The target is an acylphosphatase from Candidatus Cloacimonadota: MPTWELYANGRVQGVGFRYYVWKIASELGIKGYVQNQWDGTVKIVAQAEEHTLQTFQQIVSQGTKYAKVKELQIYKLDSVEKYNDFEIR

The starting design is a 70-residue minibinder: MSMDELIDALLDDAEAELPEEELEEMFDHLYRELGEIAAETGRSEDTVYRRAFRRHPRLGRVYERRRRRR

Modelled complex:
Amino acid sequence: MPTWELYANGRVQGVGFRYYVWKIASELGIKGYVQNQWDGTVKIVAQAEEHTLQTFQQIVSQGTKYAKVKELQIYKLDSVEKYNDFEIR
Amino acid sequence: MSMDELIDALLDDAEAELPEEELEEMFDHLYRELGEIAAETGRSEDTVYRRAFRRHPRLGRVYERRRRRR
């Protein structure tokens, strides 16, 4: 199952962005987690079919009225653990 | 995801990082999203609001201020 590691840069902490990501992931059936980083970015690990991950990253990049995603860096991982749920960490 | 985890993810560090003015501007958005958490978790809105304001007292103070104006 494809797994992407994404890093969101911008106004993404303190504005409910992790909840936004969790909602999208839950609606699309994506597994993994979302986590605030010490450097102000938000890390997302997303596991699903590649088509679904493409849709996910497009919606995540849109952000919300208060969460402004300036950049979303994507790294495609080779071998990772399997996730059964989408968590907020 | 537990109700508390969703509340904390929504409200994040808003109380610690946002000026009071910005928190007030976001209030209607945050209040609506808390109502959606109630629906998603099968909890009453009152339960979610009370828990959110207990865990995030600056937001609770904004709520009380807005109530007094009505």

The site on the target comprises a loop from Gln13 to Gly16, a helix bearing Arg18, Tyr19, Trp22 and Lys23, and a second loop from Thr64 to Tyr66, with Arg11 and Ile88 on strands. Every structure and binding effect described here is computed rather than measured. Each candidate carries edits to the binder and is compared with its parent, the best design so far.

## Candidate 1: A9L + D12L

Binder Ala9 lies against target Tyr19 and Ile88, while Asp12 touches target Gly14 and forms a salt bridge with Arg18. As a result of A9L + D12L, predicted affinity drops. Neither leucine can be placed reliably. Losing the charge pair is a plausible cause, although the edits are not separated.

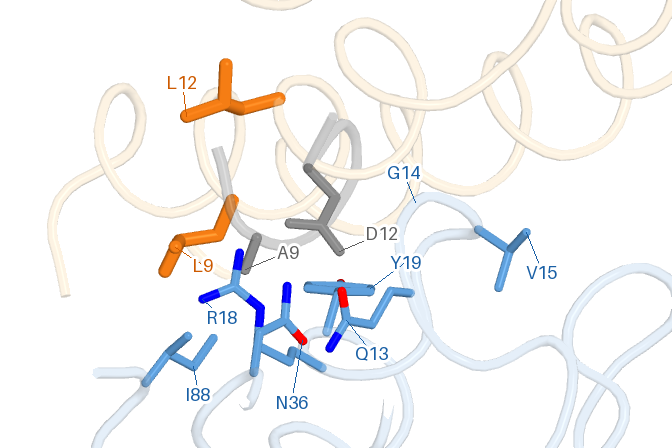
A9L + D12L near target Gly14, Arg18, Tyr19 and Ile88, with old side chains gray, new ones orange and target residues blue. Dashes in these pictures mark polar contacts in a single prediction; the text goes by what most predictions agree on, which may be fewer bonds.

## Candidate 2: L11A + E17R + M26Q

Binder Leu11 has no stable contact, Glu17 grazes target Gln13 and Gly14, and Met26 rests on target Val15 and Tyr66. For this binder, the combination is predicted to hinder binding. The modelled complex is too uncertain to show why.

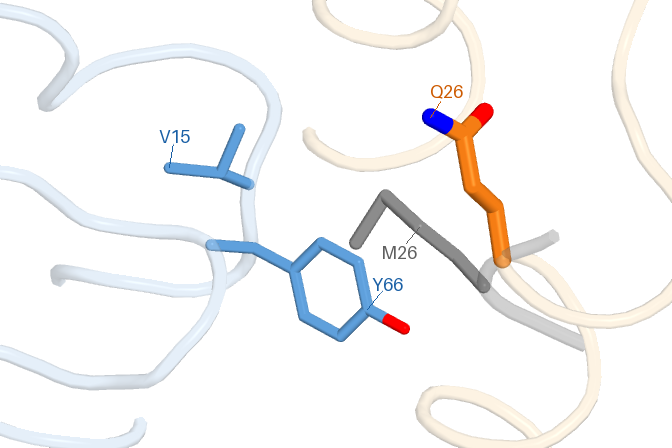
M26Q, overlaid on the parent, beside target Val15 and Tyr66.

## Candidate 3: E17R

E17R alone reverses the charge of the binder residue that skims target Gln13 and Gly14. The expectation is that it leaves binding essentially unchanged. Arg17 forms a hydrogen bond to target Gln13, perhaps worth little in competition with water. The starting design remains the parent.

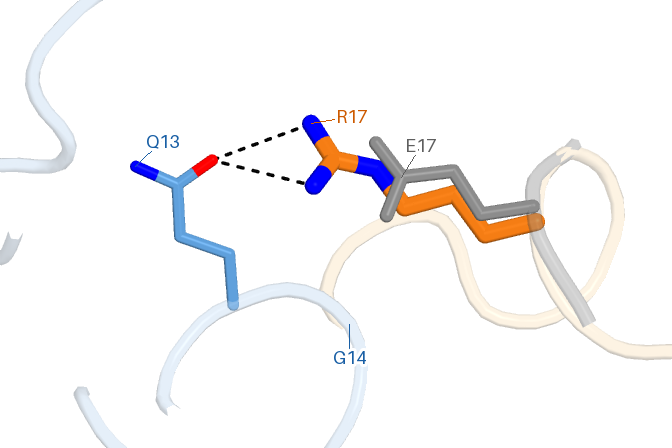
E17R beside target Gln13 and Gly14.

## Candidate 4: E17R + M26Q + E40I

The edits at binder Glu17, near target Gly14, and Met26, on target Val15 and Tyr66, now join one at Glu40, which leans on target Trp22. With all three installed, the design is predicted to be a superior binder, and it becomes the parent.

Arg17 meets target Gly14, Gln26 retains only target Tyr66, and binder Glu25 loses a backbone hydrogen bond to that tyrosine. Ile40 stays against target Trp22, whose ring may prefer a hydrocarbon neighbour to a carboxylate. However, this design also differs from candidate 2 in keeping Leu11, so E40I cannot take sole credit.

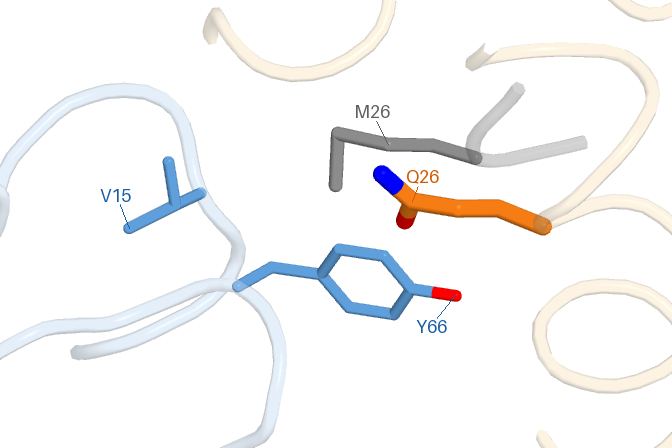
M26Q beside target Val15 and Tyr66.

## Candidate 5: D12Q + I37M

Binder Asp12 pairs with target Arg18, and Ile37 sits against target Tyr19. D12Q + I37M greatly weakens predicted binding to the target. No dependable arrangement emerges. Neutral glutamine cannot preserve the salt bridge, though the flexible methionine may also cost something.

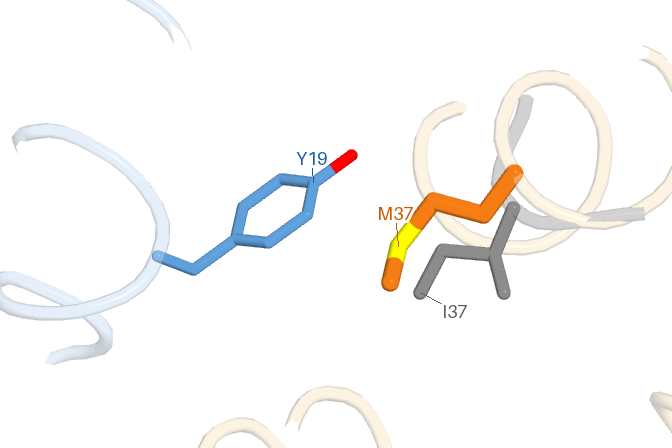
I37M, overlaid on the parent, beside target Tyr19.

## Candidate 6: Q26G + H29Y

Binder Gln26 and His29, about a helical turn apart, both touch target Tyr66. As a result of Q26G + H29Y, predicted affinity is gained, and both edits are carried forward.

Tyr29 spans target Thr64, Lys65 and Tyr66. Target Tyr66 also gains hydrogen bonds with the binder's backbone at Gly26 and Glu22, and packing from Leu18 and Leu30, while binder Met1 and Ala9 lose touch with target Glu87 and Ile88, respectively. Glycine usually destabilizes a helix, but here it may clear room for the target's ring.

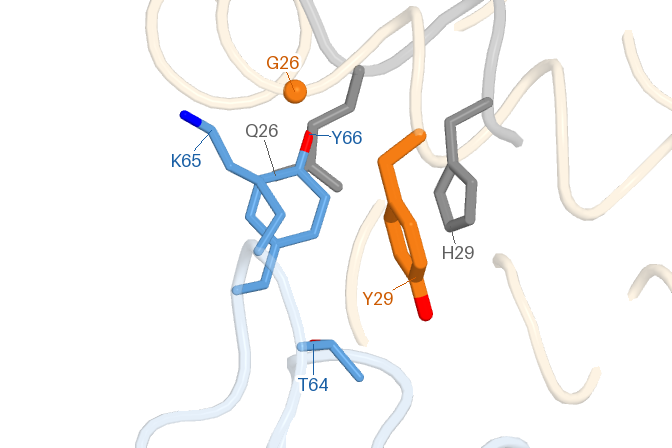
Q26G + H29Y beside target Thr64, Lys65 and Tyr66.

## Candidate 7: G26Q

G26Q restores a side chain where the binder's backbone bonds to target Tyr66. The prediction is that it weakens binding sharply. Gln26 touches the ring, but binder Leu18 and Glu22 lose their contacts with it, and Tyr29 leaves target Thor64. Glycine therefore matters, at least alongside Tyr29, probably by letting the target loop settle closer.

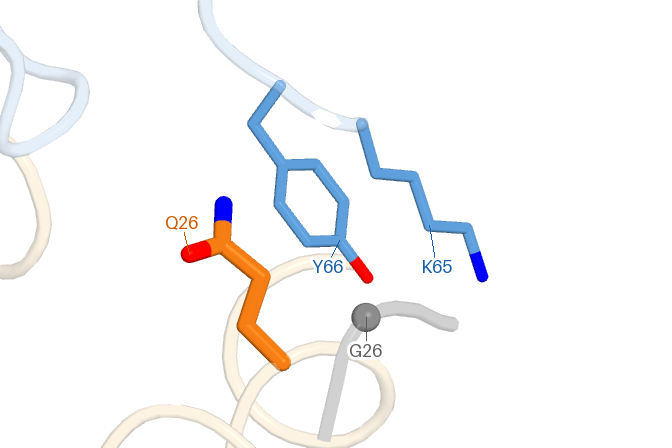
G26Q beside target Lys65 and Tyr66.

## Candidate 8: D13N + G26Q + E33L

Binder Asp13 pairs with target Arg18, Gly26 bonds to target Tyr66, and Glu33 makes a hydrogen bond to target Tyr19 and a salt bridge to Lys23. With these edits installed, the design is modelled as a far inferior binder. Its placement is unresolved. G26Q is damaging enough alone that little can be inferred about the other two.

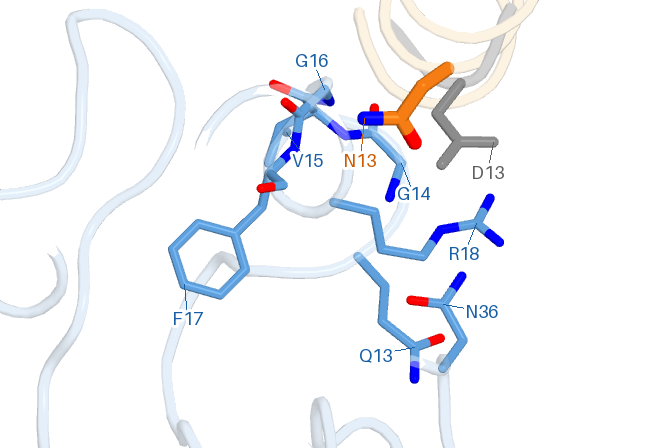
D13N, overlaid on the parent, near target Gly14, Val15, Gly16 and Arg18.

## Candidate 9: Y29H + E33L

Binder Tyr29 covers target Thr64 to Tyr66, and Glu33 links target Tyr19 and Lys23. Y29H + E33L severely weakens computed binding. The new contacts are uncertain, but histidine offers a smaller ring, and leucine can make neither of glutamate's polar interactions.

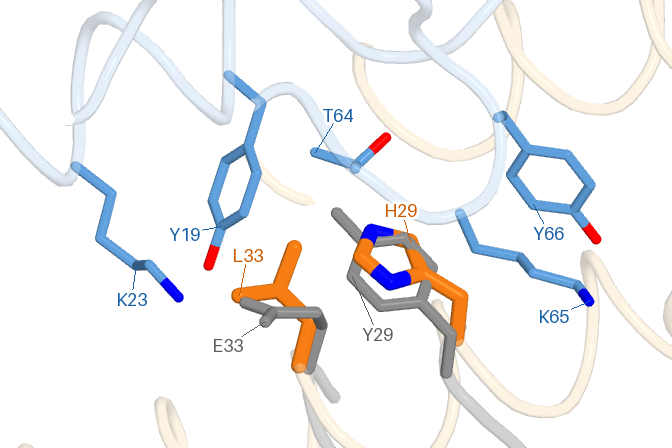
Y29H + E33L, overlaid on the parent, near target Tyr19, Lys23 and Tyr66.

## Candidate 10: D13Q + E25Q + L30F

Binder Asp13 pairs with target Arg18, Glu25 brushes target Lys65, and Leu30 adjoins target Tyr66. As a result of these edits, much predicted affinity is lost. Phenylalanine might crowd the target's tyrosine, but without a trustworthy structure this remains conjecture.

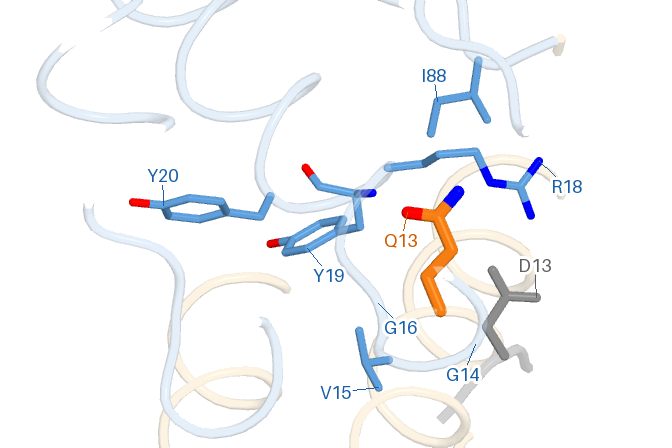
D13Q, overlaid on the parent, near target Gly14, Arg18 and Tyr19.

## Candidate 11: A14L + R17Q + E33G

Binder Ala14 lightly touches target Gly14, Arg17 lies against that same residue, and Glu33 engages target Tyr19 and Lys23. For this binder, the three edits are expected to hinder binding greatly. The chains find no clear fit. Bulk beside the target loop, lost polar bonds and a less stable helix are all possible causes.

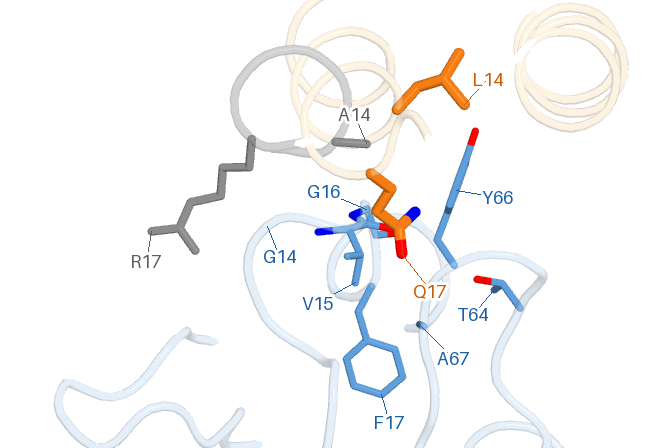
A14L + R17Q, overlaid on the parent, near target Gly14, Val15 and Tyr66.

## Candidate 12: E15D

E15D shortens a side chain in the binder's second helix that has no lasting target contact. The prediction is that it weakens binding drastically. The complex cannot be modelled with confidence, and contacts do not explain the loss. Aspartate's lower helix propensity may contribute.

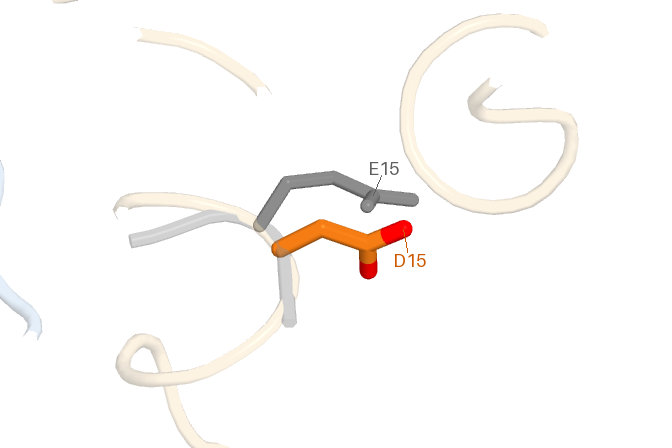
E15D, overlaid on the parent, with no target residue close enough to draw.

## Candidate 13: M1Y + L6Y + L10M

Binder Met1 touches target Trp22 and Ile88, Leu6 meets target Tyr19 and Trp22, and Leu10 rests on target Tyr19. With these edits installed, the design is expected to be a much poorer binder. Its orientation is undetermined; two added rings may overfill a surface already set against aromatic residues.

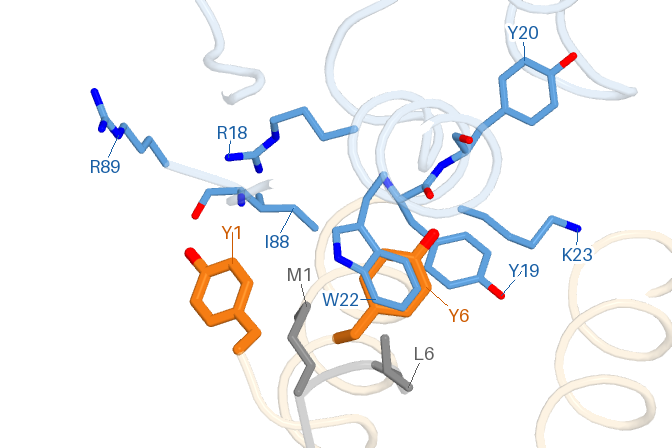
M1Y + L6Y, overlaid on the parent, near target Tyr19, Trp22 and Ile88.

## Candidate 14: E22K + E25W + E33Q

Binder Glu22 pairs with target Arg11 and bonds through its backbone to target Tyr66. Glu25 grazes target Lys65, and Glu33 holds target Tyr19 and Lys23. Replacing all three greatly weakens predicted binding. No new contacts can be trusted, but removing acids and adding lysine probably suits these basic target residues poorly.

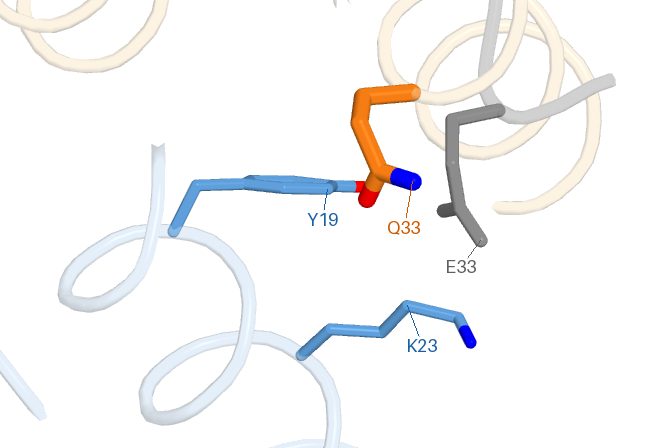
E33Q beside target Tyr19 and Lys23.

## Candidate 15: D13N

D13N alone neutralizes binder Asp13, which forms a salt bridge with target Arg18. As a result, predicted affinity rises greatly, and this candidate becomes the parent.

Asn13 lies against target Gly14, and their backbones share a hydrogen bond. Binder Asp12 gains packing with target Gly16, and Arg17 bonds to the backbone of target Gln13, although Glu22 loses its bond to target Tyr66. Removing one of two adjacent negative charges may let this segment fit the loop more closely, with Asp12 still pairing with target Arg18. The accompanying edits in candidate 8 apparently mask this benefit.

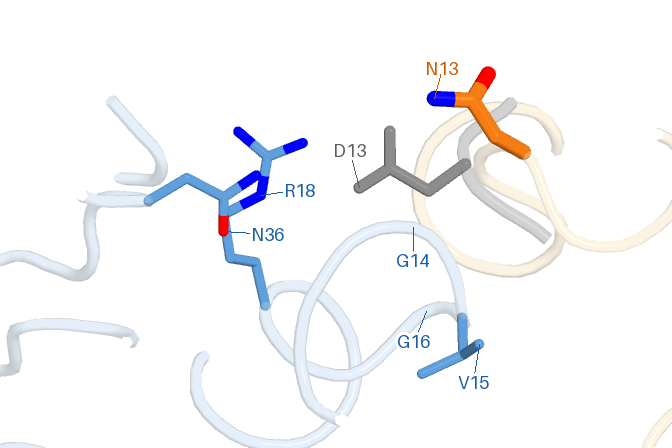
D13N beside target Gly14, Val15, Gly16 and Arg18.

## Candidate 16: L10Y + L11E

Binder Leu10 rests on target Tyr19, and Leu11 just reaches target Gly14. For this binder, L10Y + L11E strongly hinders modelled binding.

Tyr10 touches target Tyr19 and Gly16, sharing a backbone hydrogen bond with the latter, while Glu11 finds no steady partner. Binder Asp12 gains a bond to target Asn36 but loses those to the backbone of Gly14 and Val15. Disturbing this anchor probably outweighs the added contacts.

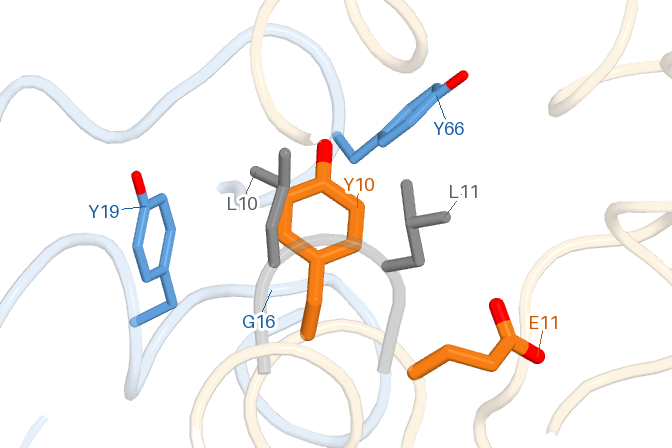
L10Y + L11E near target Gly16, Tyr19 and Tyr66.

## Candidate 17: A9M + D12Y + L30W

Binder Asp12 bonds to the target backbone from Gly14 to Gly16 and pairs with Arg18, while Ala9 and Leu30 touch target Tyr19 and Tyr66, respectively. The expectation is that enlarging all three weakens binding severely. No convincing complex results. Tyrosine is unlikely to substitute for a compact carboxylate, and the other edits may add crowding.

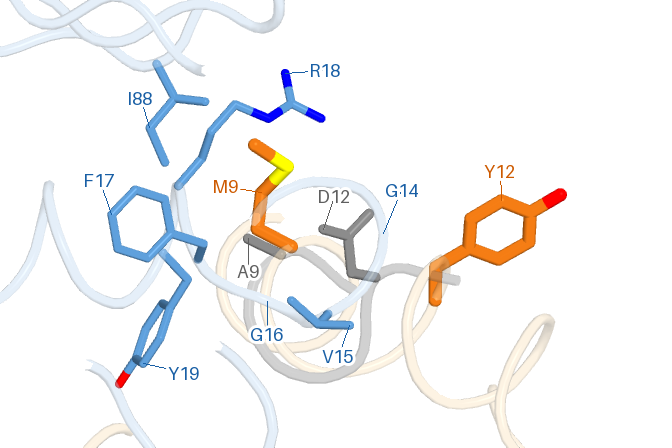
A9M + D12Y near target Gly14, Gly16, Arg18 and Tyr19.

## Candidate 18: D12E + L18V

D12E lengthens the binder acid held by target Gly14 to Gly16 and Arg18, and L18V shortens a side chain touching target Arg11, Val15 and Tyr66. With both installed, the design is predicted to be an inferior binder.

Glu12 keeps the salt bridge but loses the hydrogen bond to target Gly14, against which binder Asn13 no longer packs. Val18 reaches only target Tyr66. Either change in length could loosen the fit despite conserving the chemistry.

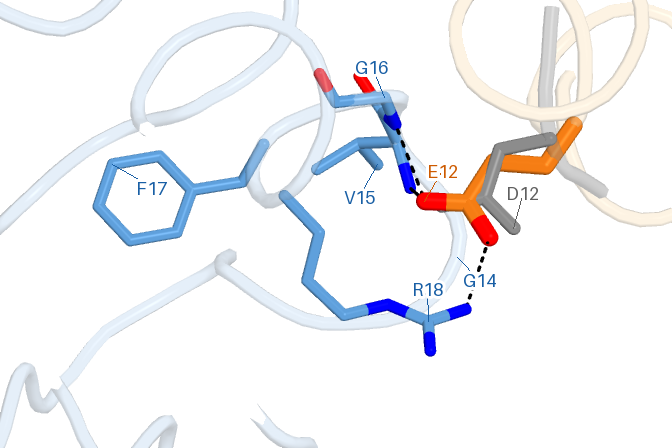
D12E beside target Gly14, Val15, Gly16 and Arg18.

## What the predictions favor

The best design is candidate 15, which carries D13N + E17R + M26G + H29Y + E40I and is predicted to bind far better than the starting design: MSMDELIDALLDNAEARLPEEELEEGFDYLYRELGEIAAITGRSEDTVYRRAFRRHPRLGRVYERRRRRR

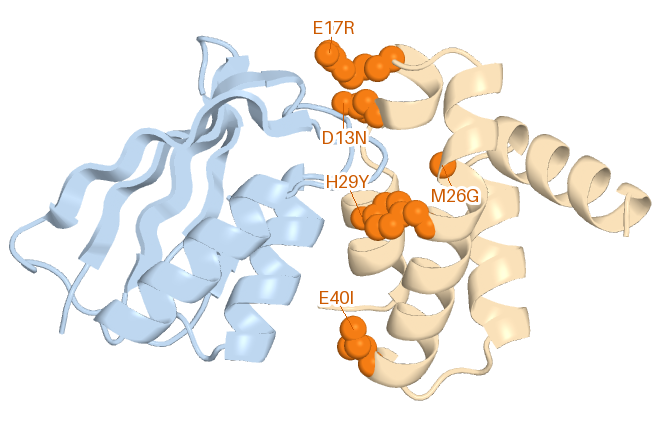
The final complex, with the target pale blue, the binder pale orange and side chains that differ from the start as orange spheres.

At the target's Gly14 to Gly16 loop, the predictions favor a short acid at binder position 12, bonded to the backbone and to target Arg18, followed by neutral Asn13. Around target Tyr66, they favor glycine at binder position 26, with Leu18 and Leu30 against the ring and Tyr29 on target Thr64 and Lys65.

The best model also covers target Tyr19 and Trp22 with nonaromatic hydrophobic residues at binder positions 1, 6, 9, 10 and 37. Binder Glu22 pairs with target Arg11, and Glu33 and Glu36 with target Lys23, although none of these positions is tested alone.

The predictions argue against replacing binder Asp12, restoring glutamine at 26 beside Tyr29, or shortening Glu15 to aspartate. Less certainly, because the evidence comes from combined edits, they discourage removing the acids at binder positions 22 and 33 or putting large rings in place of the interface leucines.